User: A tryptophan sits among leucines and methionines on a helical patch of my target, an SGNH hydrolase-type esterase domain-containing protein from Actinomycetes.

Target sequence: MTTYRRIAALGSSYAAGPGVQPVVNRAAMRSGNNYAHVLARAFGAELTDLTVSGATTSTVLDVPQRVGFVTFAPQIRSLPADADLVLITAAGNDLEYLGSAVKLGVRFTLDRYMHGLLQRWMPADIPVATPQQRDRAAAGLARIVTETRSRAPQARVVLVDYLPMVGGATVPFTDVPFDRTVIDALAVIHDQLSSVFIDVAGQTGADLAQASRLGRGHELGSPFPWIQPLQPVHRIASSFHPTADGMKAVARELLKIVGAPLGG

Starting minibinder, 79 residues: MKIKKLTIEEFEEVLFYLSSYIRALFFFDSNLSKDELKSIYKEMMYEVSPYVKGFTKDDFDYFSSKFLDELEDFLDEFS

The predicted pose of the binder on its target:
């Protein structure tokens, strides 16, 4: 079995694990049981977890990220040069995927009381990722791979894509607080995001762990979802994000991919 | 369709969901300050208040103060 001594994680909330206990960095909404932490324990590896919920490809690469009064430097700046495995989940926020789902979820919940009274504050536009947004997200993700290799030249680089939030079993206004049109629009954005990961893996030669395929049958509405539903006020940021079981499943898949003997 | 008048209990539930929205703005929309988030929340409360049955200015002052303080406590956890 291939082993690793120093694992690093880059990216946003689907890597950081908001709502998955325990919390190890409050401003980053980073879990000690996200997939990188689970995987590092399985290898007995040291982990540098740089993930920050809300990160874009820009805040991973170039721009500091402010969360309240905390400012996170660009994650890439802190990547250990001696990392031998780097796990990357990013670009979902570049497409506004989770932000759209959470804001629409709350808006449609309120519509049961208010019927759009607060429309100027809470737009209900059908979410769309434009081709331009997708191309910028792909370019950003590819550049993260390139910069990772420059800074950690011995590292194996693995792109980890996004567990699916919704699917054919998702019942409108039961499993999610929105109609079929919004469900389908979010599924389209997820498919576009999955395609970005496939394209970048092909372009860069990075390995790809397809959580998007692994999570089929575990969407909201399934018997054993790996995605959290819309959450109450104090846990709102964990809405539509992986459960602890989802993180564990992604880590197990990663273990199969990166623990297998190289060459052969 | 006409907005049905809310009970005070329903208004409190609306304020919880509005707080959820403000927190979503905090996490997913950059560049909003604590004061801006509190101002948006208070403006939304004010826009809903005419639709609350039997609602007085003292009720508004009570609920706005309570829920703005709770929001501030939340935001201060990230400082």
């Amino acid at each position: 079995m291939t082993t690793y001594r120093r694992i690093a994680a880059l990216g946003s909330s689907y890597a950081a694990g908001p709502g998955v206990q325990p919390v190890v960095n409050r401003a980053a909404m980073r879990s000690g049981n996200n997939y990188a932490h689970v995987l590092a324990r399985a290898f007995g590896a040291e982990l540098t977890d740089l993930t920050v919920s809300g990160a874009t490809t820009s805040t991973v690469l170039d721009v500091p990220q402010r969360v309240g009064f905390v400012t996170f430097a660009p994650q890439i700046r802190s990547l250990p040069a001696d990392a031998d495995l780097v796990l990357i989940t990013a670009a979902g926020n570049d497409l506004e995927y989770l932000g759209s789902a959470v804001k629409l979820g709350v808006r449609f919940t309120l519509d049961r009381y208010m019927h759009g009274l607060l429309q100027r504050w809470m737009p209900a536009d059908i979410p769309v990722a434009t081709p331009q947004q997708r191309d910028r997200a792909a370019a950003g993700l590819a550049r993260i791979v390139t910069e990772t290799r420059s800074r950690a030249p011995q590292a194996r680089v693995v792109l980890v894509d996004y567990l699916p939030m919704v699917g054919g079993a998702t019942v409108p206004f039961t499993d999610v607080p929105f109609d079929r049109t919004v469900i389908d629009a979010l599924a389209v954005i997820h498919d576009q995001l999955s395609s970005v990961f496939i394209d970048v893996a092909g372009q860069t030669g990075a390995d790809l762990a397809q959580a998007s395929r692994l999570g089929r049958g575990h969407e909201l509405g399934s018997p054993f979802p790996w995605i959290q539903p819309l959450q109450p006020v104090h846990r709102i940021a964990s809405s539509f994000h992986p459960t602890a079981d989802g993180m564990k499943a992604v880590a197990r898949e990663l273990l199969k991919i990166v623990g297998a003997p190289l060459g052969g | 369709m006409k907005i049905k008048k809310l009970t005070i209990e329903e208004f409190e539930e609306v304020l919880f969901y509005l707080s959820s929205y403000i927190r979503a703005l905090f996490f997913f929309d950059s560049n909003l300050s604590k004061d801006e988030l509190k101002s948006i929340y208070k403006e939304m409360m004010y826009e809903v208040s005419p639709y609350v049955k039997g609602f007085t200015k003292d009720d508004f002052d009570y609920f706005s103060s309570k829920f703005l303080d709770e929001l501030e406590d939340f935001l201060d956890e990230f400082s």

How do they meet?

Model: Every structure and binding verdict here comes from computation, with no measurement behind it. That tryptophan, target W121, meets the binder's second helix. The first helix lies along target V106, L110 and Y113 and reaches V233, while the end of the third meets target R26 and F69.

User: What's the binding verdict on the binder mutations S20->I, F28->I and E47->V?

Model: Very unfavorable: predicted binding is far weaker. In the starting binder, S20 on helix 1 sits against target V106, V233 and I236, and F28 covers target L98, G99 and V102. E47 on helix 2 forms a salt bridge to target R120 and a hydrogen bond to W121. The mutant cannot be placed reliably, so its contacts are unknown. The start remains the working design.

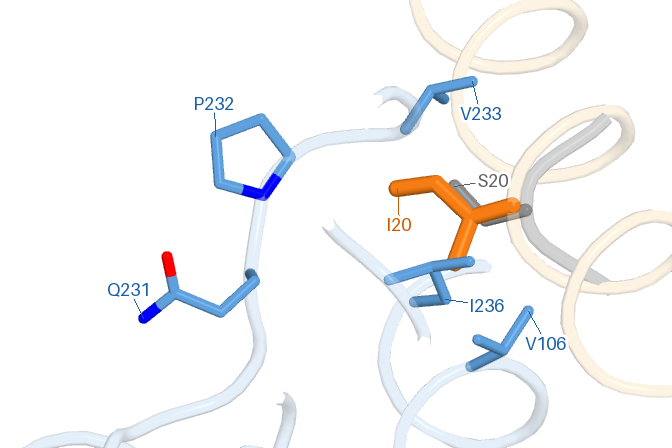
Binder S20->I, with the old side chain gray, the new one orange, and target residues including V106, V233 and I236 blue. In every panel, a dashed line is a polar contact in that particular model; some don't hold up in repeat predictions, and the text doesn't count them.

User: How would binding shift if the binder took on E10->Q, Y17->V and Y51->R?

Model: It would likely weaken, so these are dropped. Q10 still touches target Y113, and R51 target L117. The smaller V17 on helix 1 keeps target T109 and L110 but no longer reaches Y113, and binder E47 loses its salt bridge and hydrogen bond. Either change could contribute.

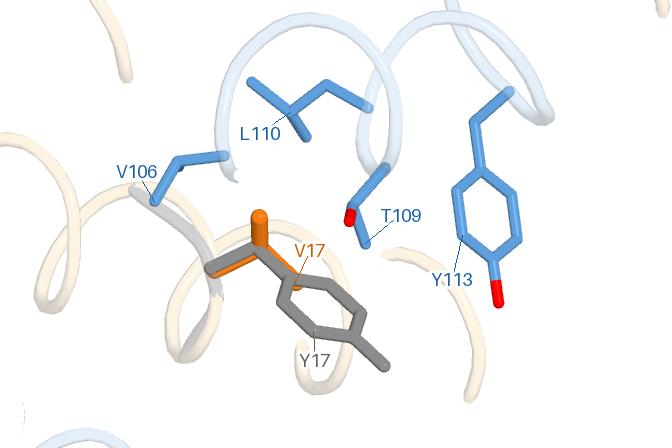
Binder Y17->V beside target V106, T109, L110 and Y113.

User: Tell me whether M1->E, S20->R and E43->R leave binding better or worse than in the working design.

Model: Far worse, by prediction, and none is kept. Position 1 lets go of target H115, while R43 stays against target W121. R20 puts a long, charged side chain among nonpolar target V106, P232, V233 and I236, plausibly a poor match. Binder D29 also loses its salt bridge to target K103.

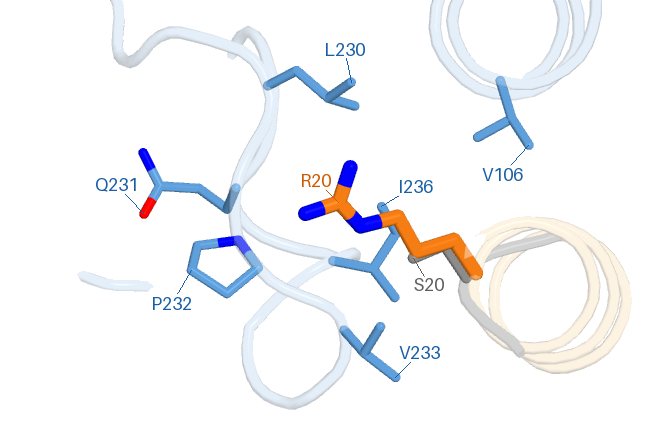
Binder S20->R among target V106, P232, V233 and I236.

User: Would R23->F, E43->D and S79->E be a gain or a loss for binding?

Model: A predicted gain. On helix 1, R23 touches target V233, whereas F23 also reaches H234, and binder S20 gains a hydrogen bond to the V233 backbone. D43 and E79 keep their target partners, W121 and F69. An aromatic ring may suit the valine and histidine better than a charge does, though its effect isn't isolated. All three enter the working design.

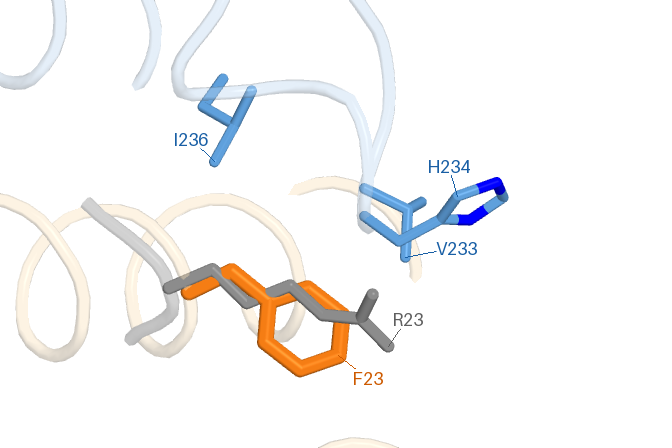
Binder R23->F near target V233, H234 and I236.

User: Would M1->D, Y17->M and E47->A hurt how this binder sticks?

Model: No, the prediction shows no real effect. D1 gives up only glancing contacts, and M17 keeps target T109 and L110 while adding V106. A47 retains target W121 but loses L117 and L118. Gains and losses may cancel, or the glutamate may contribute little. The working design stays as it is.

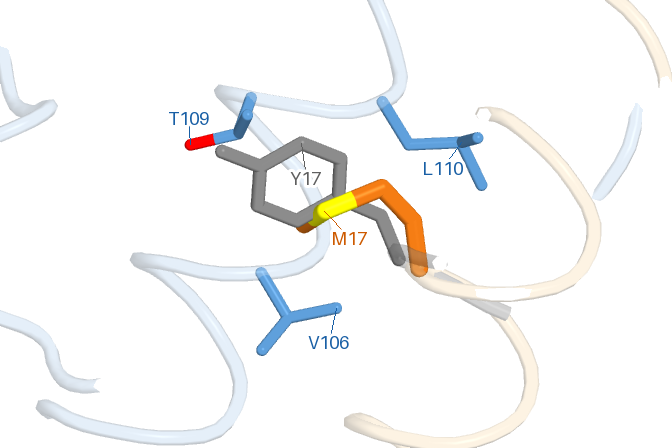
Binder Y17->M beside target V106, T109 and L110.

User: What's the verdict on E13->F with E47->F?

Model: Favorable: stronger predicted binding. E13 on helix 1 has a salt bridge to target R112 and a hydrogen bond to Y113; F13 gives up both and rests against target T109 and Y113. F47 meets the same target L117, L118 and W121 as the glutamate. Rings probably cover these largely nonpolar surfaces better than carboxylates, which are costly to remove from water. Both are carried forward.

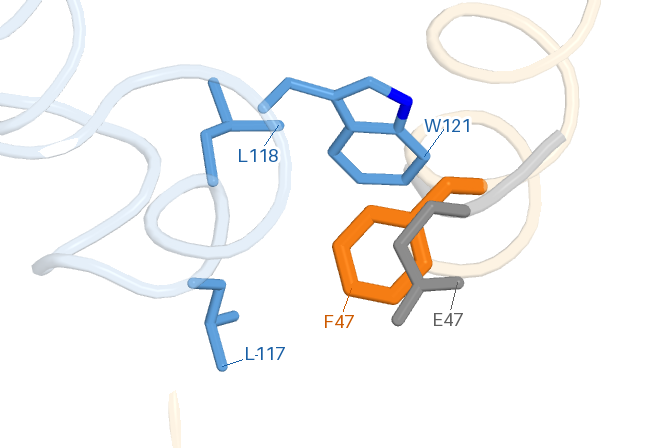
Binder E47->F with target L117, L118 and W121.

User: How would binding shift with F16->R, E70->D and L71->I?

Model: It would probably strengthen. On helix 3, E70 has no steady partner, but the shorter D70 hydrogen-bonds to target H234. Position 71 makes no lasting contact either way, and R16 on helix 1 keeps target V233 while losing P232. The new hydrogen bond is a plausible reason, though the mutations can't be separated. All three join the working design.

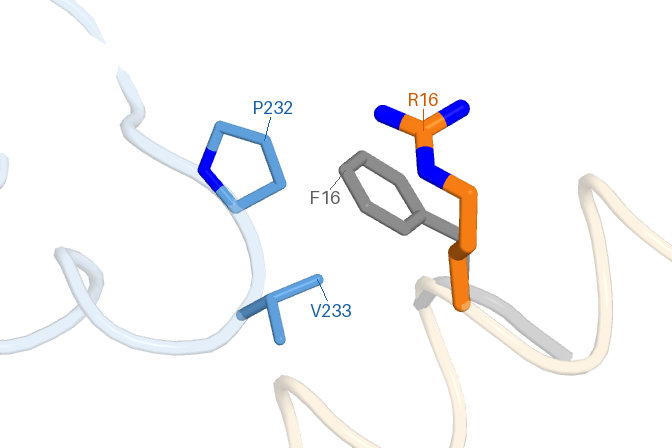
Binder F16->R near target P232 and V233.

User: Do F23->Q, F78->Y and E79->V leave binding better or worse?

Model: Worse, as modelled. Q23 trades target H234 for I236 and a hydrogen bond to the V233 backbone, while binder S20 and D70 lose their hydrogen bonds to that loop. Y78 still touches target R26 and A27 but lacks F78's backbone hydrogen bond to target F69, although V79 stays against that residue. Both regions may be loosened, and the mutant is set aside.

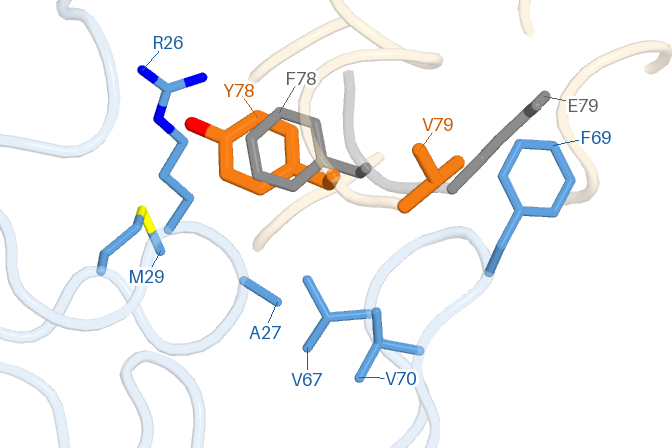
Binder F78->Y and E79->V around target R26, A27 and F69.

User: Would D43->T, F78->W and E79->R be a gain or a loss?

Model: A large predicted loss, so nothing carries over. T43 keeps target W121. The bulkier W78 adds target M29 but loses the backbone bond to F69, and R79 leaves F69 too. Binder D70's bond to target H234 also goes. Both mutants with a larger residue at 78 lack that backbone pairing, which suggests phenylalanine seats the tail better, though both also change position 79.

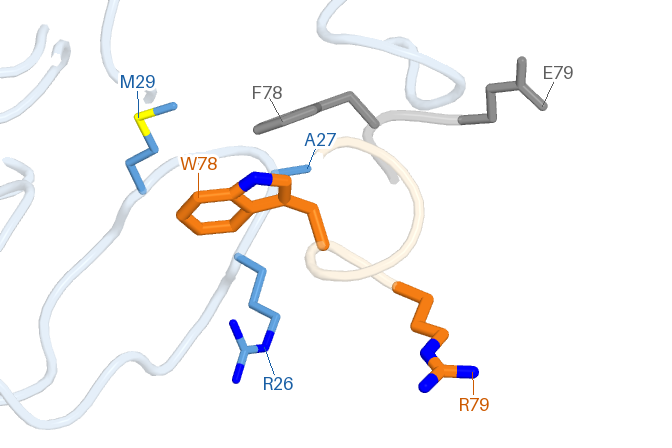
Binder F78->W and E79->R near target R26, A27 and M29, with the old binder laid onto the new pose.

User: Would V14->M, F27->W and F28->Y hurt binding?

Model: Yes, they're predicted to hurt, and they aren't kept. All enlarge helix 1 side chains. M14 swaps target Y113 for M114, and W27 swaps target I236 for V67. Y28 keeps target L98, G99 and V102 but brings a hydroxyl to that nonpolar patch. The original shapes may simply fit better.

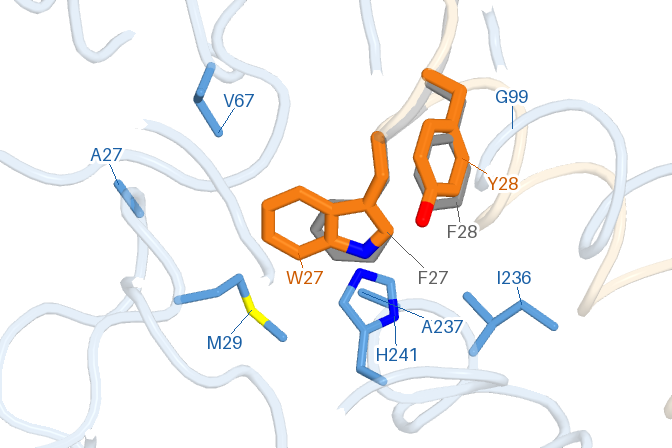
Binder F28->Y and F27->W near target M29, V67, G99, I236 and A237.

User: What's the binding verdict on S20->F and D29->E?

Model: Strongly unfavorable: far weaker binding is expected. In the working design, S20 touches target P232 and hydrogen-bonds to the V233 backbone, while D29, in the loop after helix 1, pairs with target K103. No trustworthy arrangement emerges for the mutant, and it is dropped. Crowding at position 20 would fit the isoleucine and arginine results too.

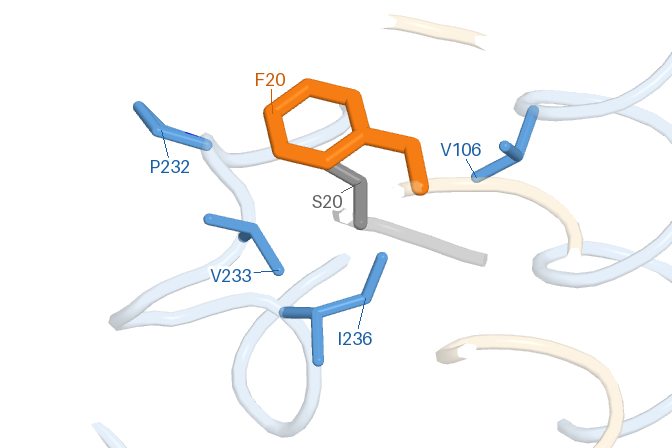
Binder S20->F among target V106, P232, V233 and I236.

User: How would binding shift if the binder took on Y17->M, F23->N and S30->G?

Model: It is predicted to weaken, so the working design holds. M17 lacks the tyrosine's contact with target P232, and G30 loses a faint brush with target R66. N23, like glutamine, bonds to the target's V233 backbone but leaves H234, and binder D70 again loses its hydrogen bond. Since M17 also appears in a neutral mutant, position 23 is the likelier cause.

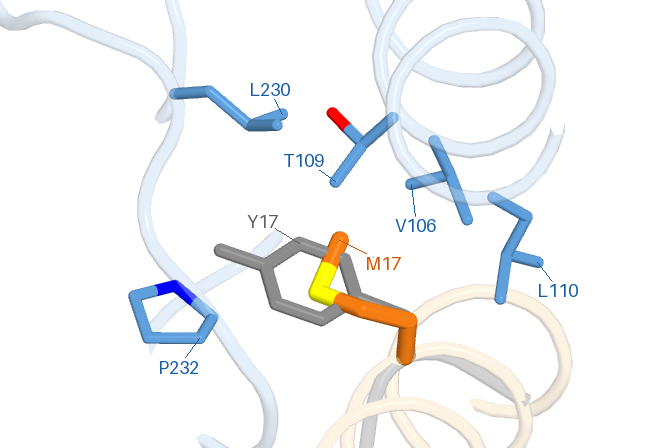
Binder Y17->M beside target V106, T109, L110 and P232.

User: Tell me whether E10->M and E77->A leave binding better or worse.

Model: Much worse in the prediction, and neither is kept. E10 on helix 1 lies against target Y113, and E77 on helix 3 forms a salt bridge with target R26, which alanine cannot make. That loss may matter, but the mutant's placement is too uncertain to tell.

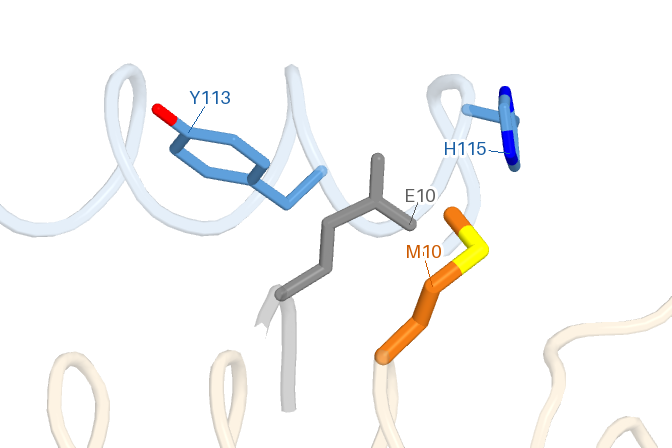
Binder E10->M near target Y113 and H115.

User: Would E10->Y with R16->F be a gain or a loss?

Model: A large computed loss, so both are dropped. E10 touches target Y113 and R16 touches target V233, but the mutant has no dependable model to compare. Earlier working designs accommodate F16, which points tentatively to position 10. The contacts don't explain why glutamate would matter there.

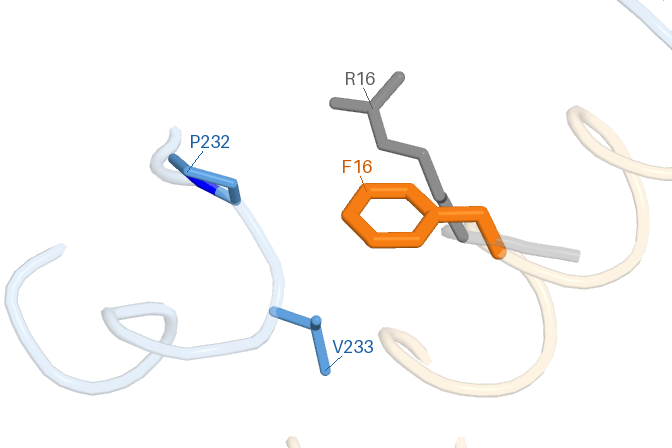
Binder R16->F near target P232 and V233.

User: Which design comes out best overall?

Model: The one carrying E13->F, F16->R, R23->F, E43->D, E47->F, E70->D, L71->I and S79->E. Its predicted binding is far better than the start's, and its interface is modelled with confidence.

Final sequence: MKIKKLTIEEFEFVLRYLSSYIFALFFFDSNLSKDELKSIYKDMMYFVSPYVKGFTKDDFDYFSSKFLDDIEDFLDEFE

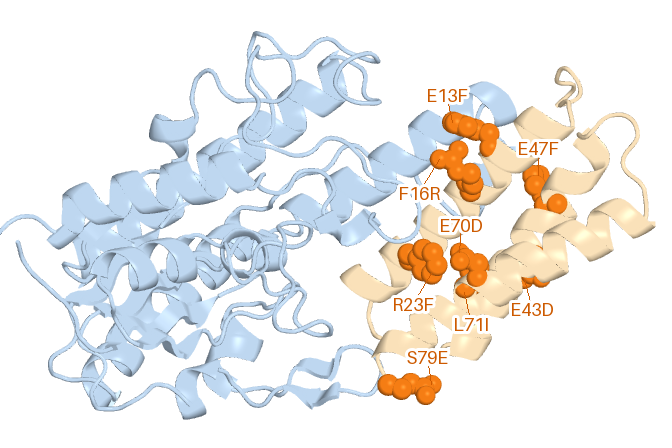
The final complex, with the target pale blue, the binder pale orange, and side chains that differ from the start as orange spheres.

User: What does this target want from a binder?

Model: The predictions favor broad nonpolar coverage with a few polar anchors, though each preference is inferred from mutations made in groups. Binder F13, V14, Y17, Y21 and F28 line the target's helical surface from L98 to Y113, and binder M44, F47 and Y51 cover the stretch from M114 to M122, including W121. Binder F27 spans target M29, I236 and A237.

At the target's V233 and H234 loop, they favor a small, hydrogen-bonding serine at binder position 20, phenylalanine at 23 and aspartate at 70, with arginine at 16 alongside. They also favor keeping binder E10 against target Y113, the acids at 29 and 77 opposite target K103 and R26, and F78 with its backbone paired to target F69.

They argue against bulk at binder position 20, amides at 23, larger rings at 27, 28 and 78, and replacing the glutamate at 10 or 77.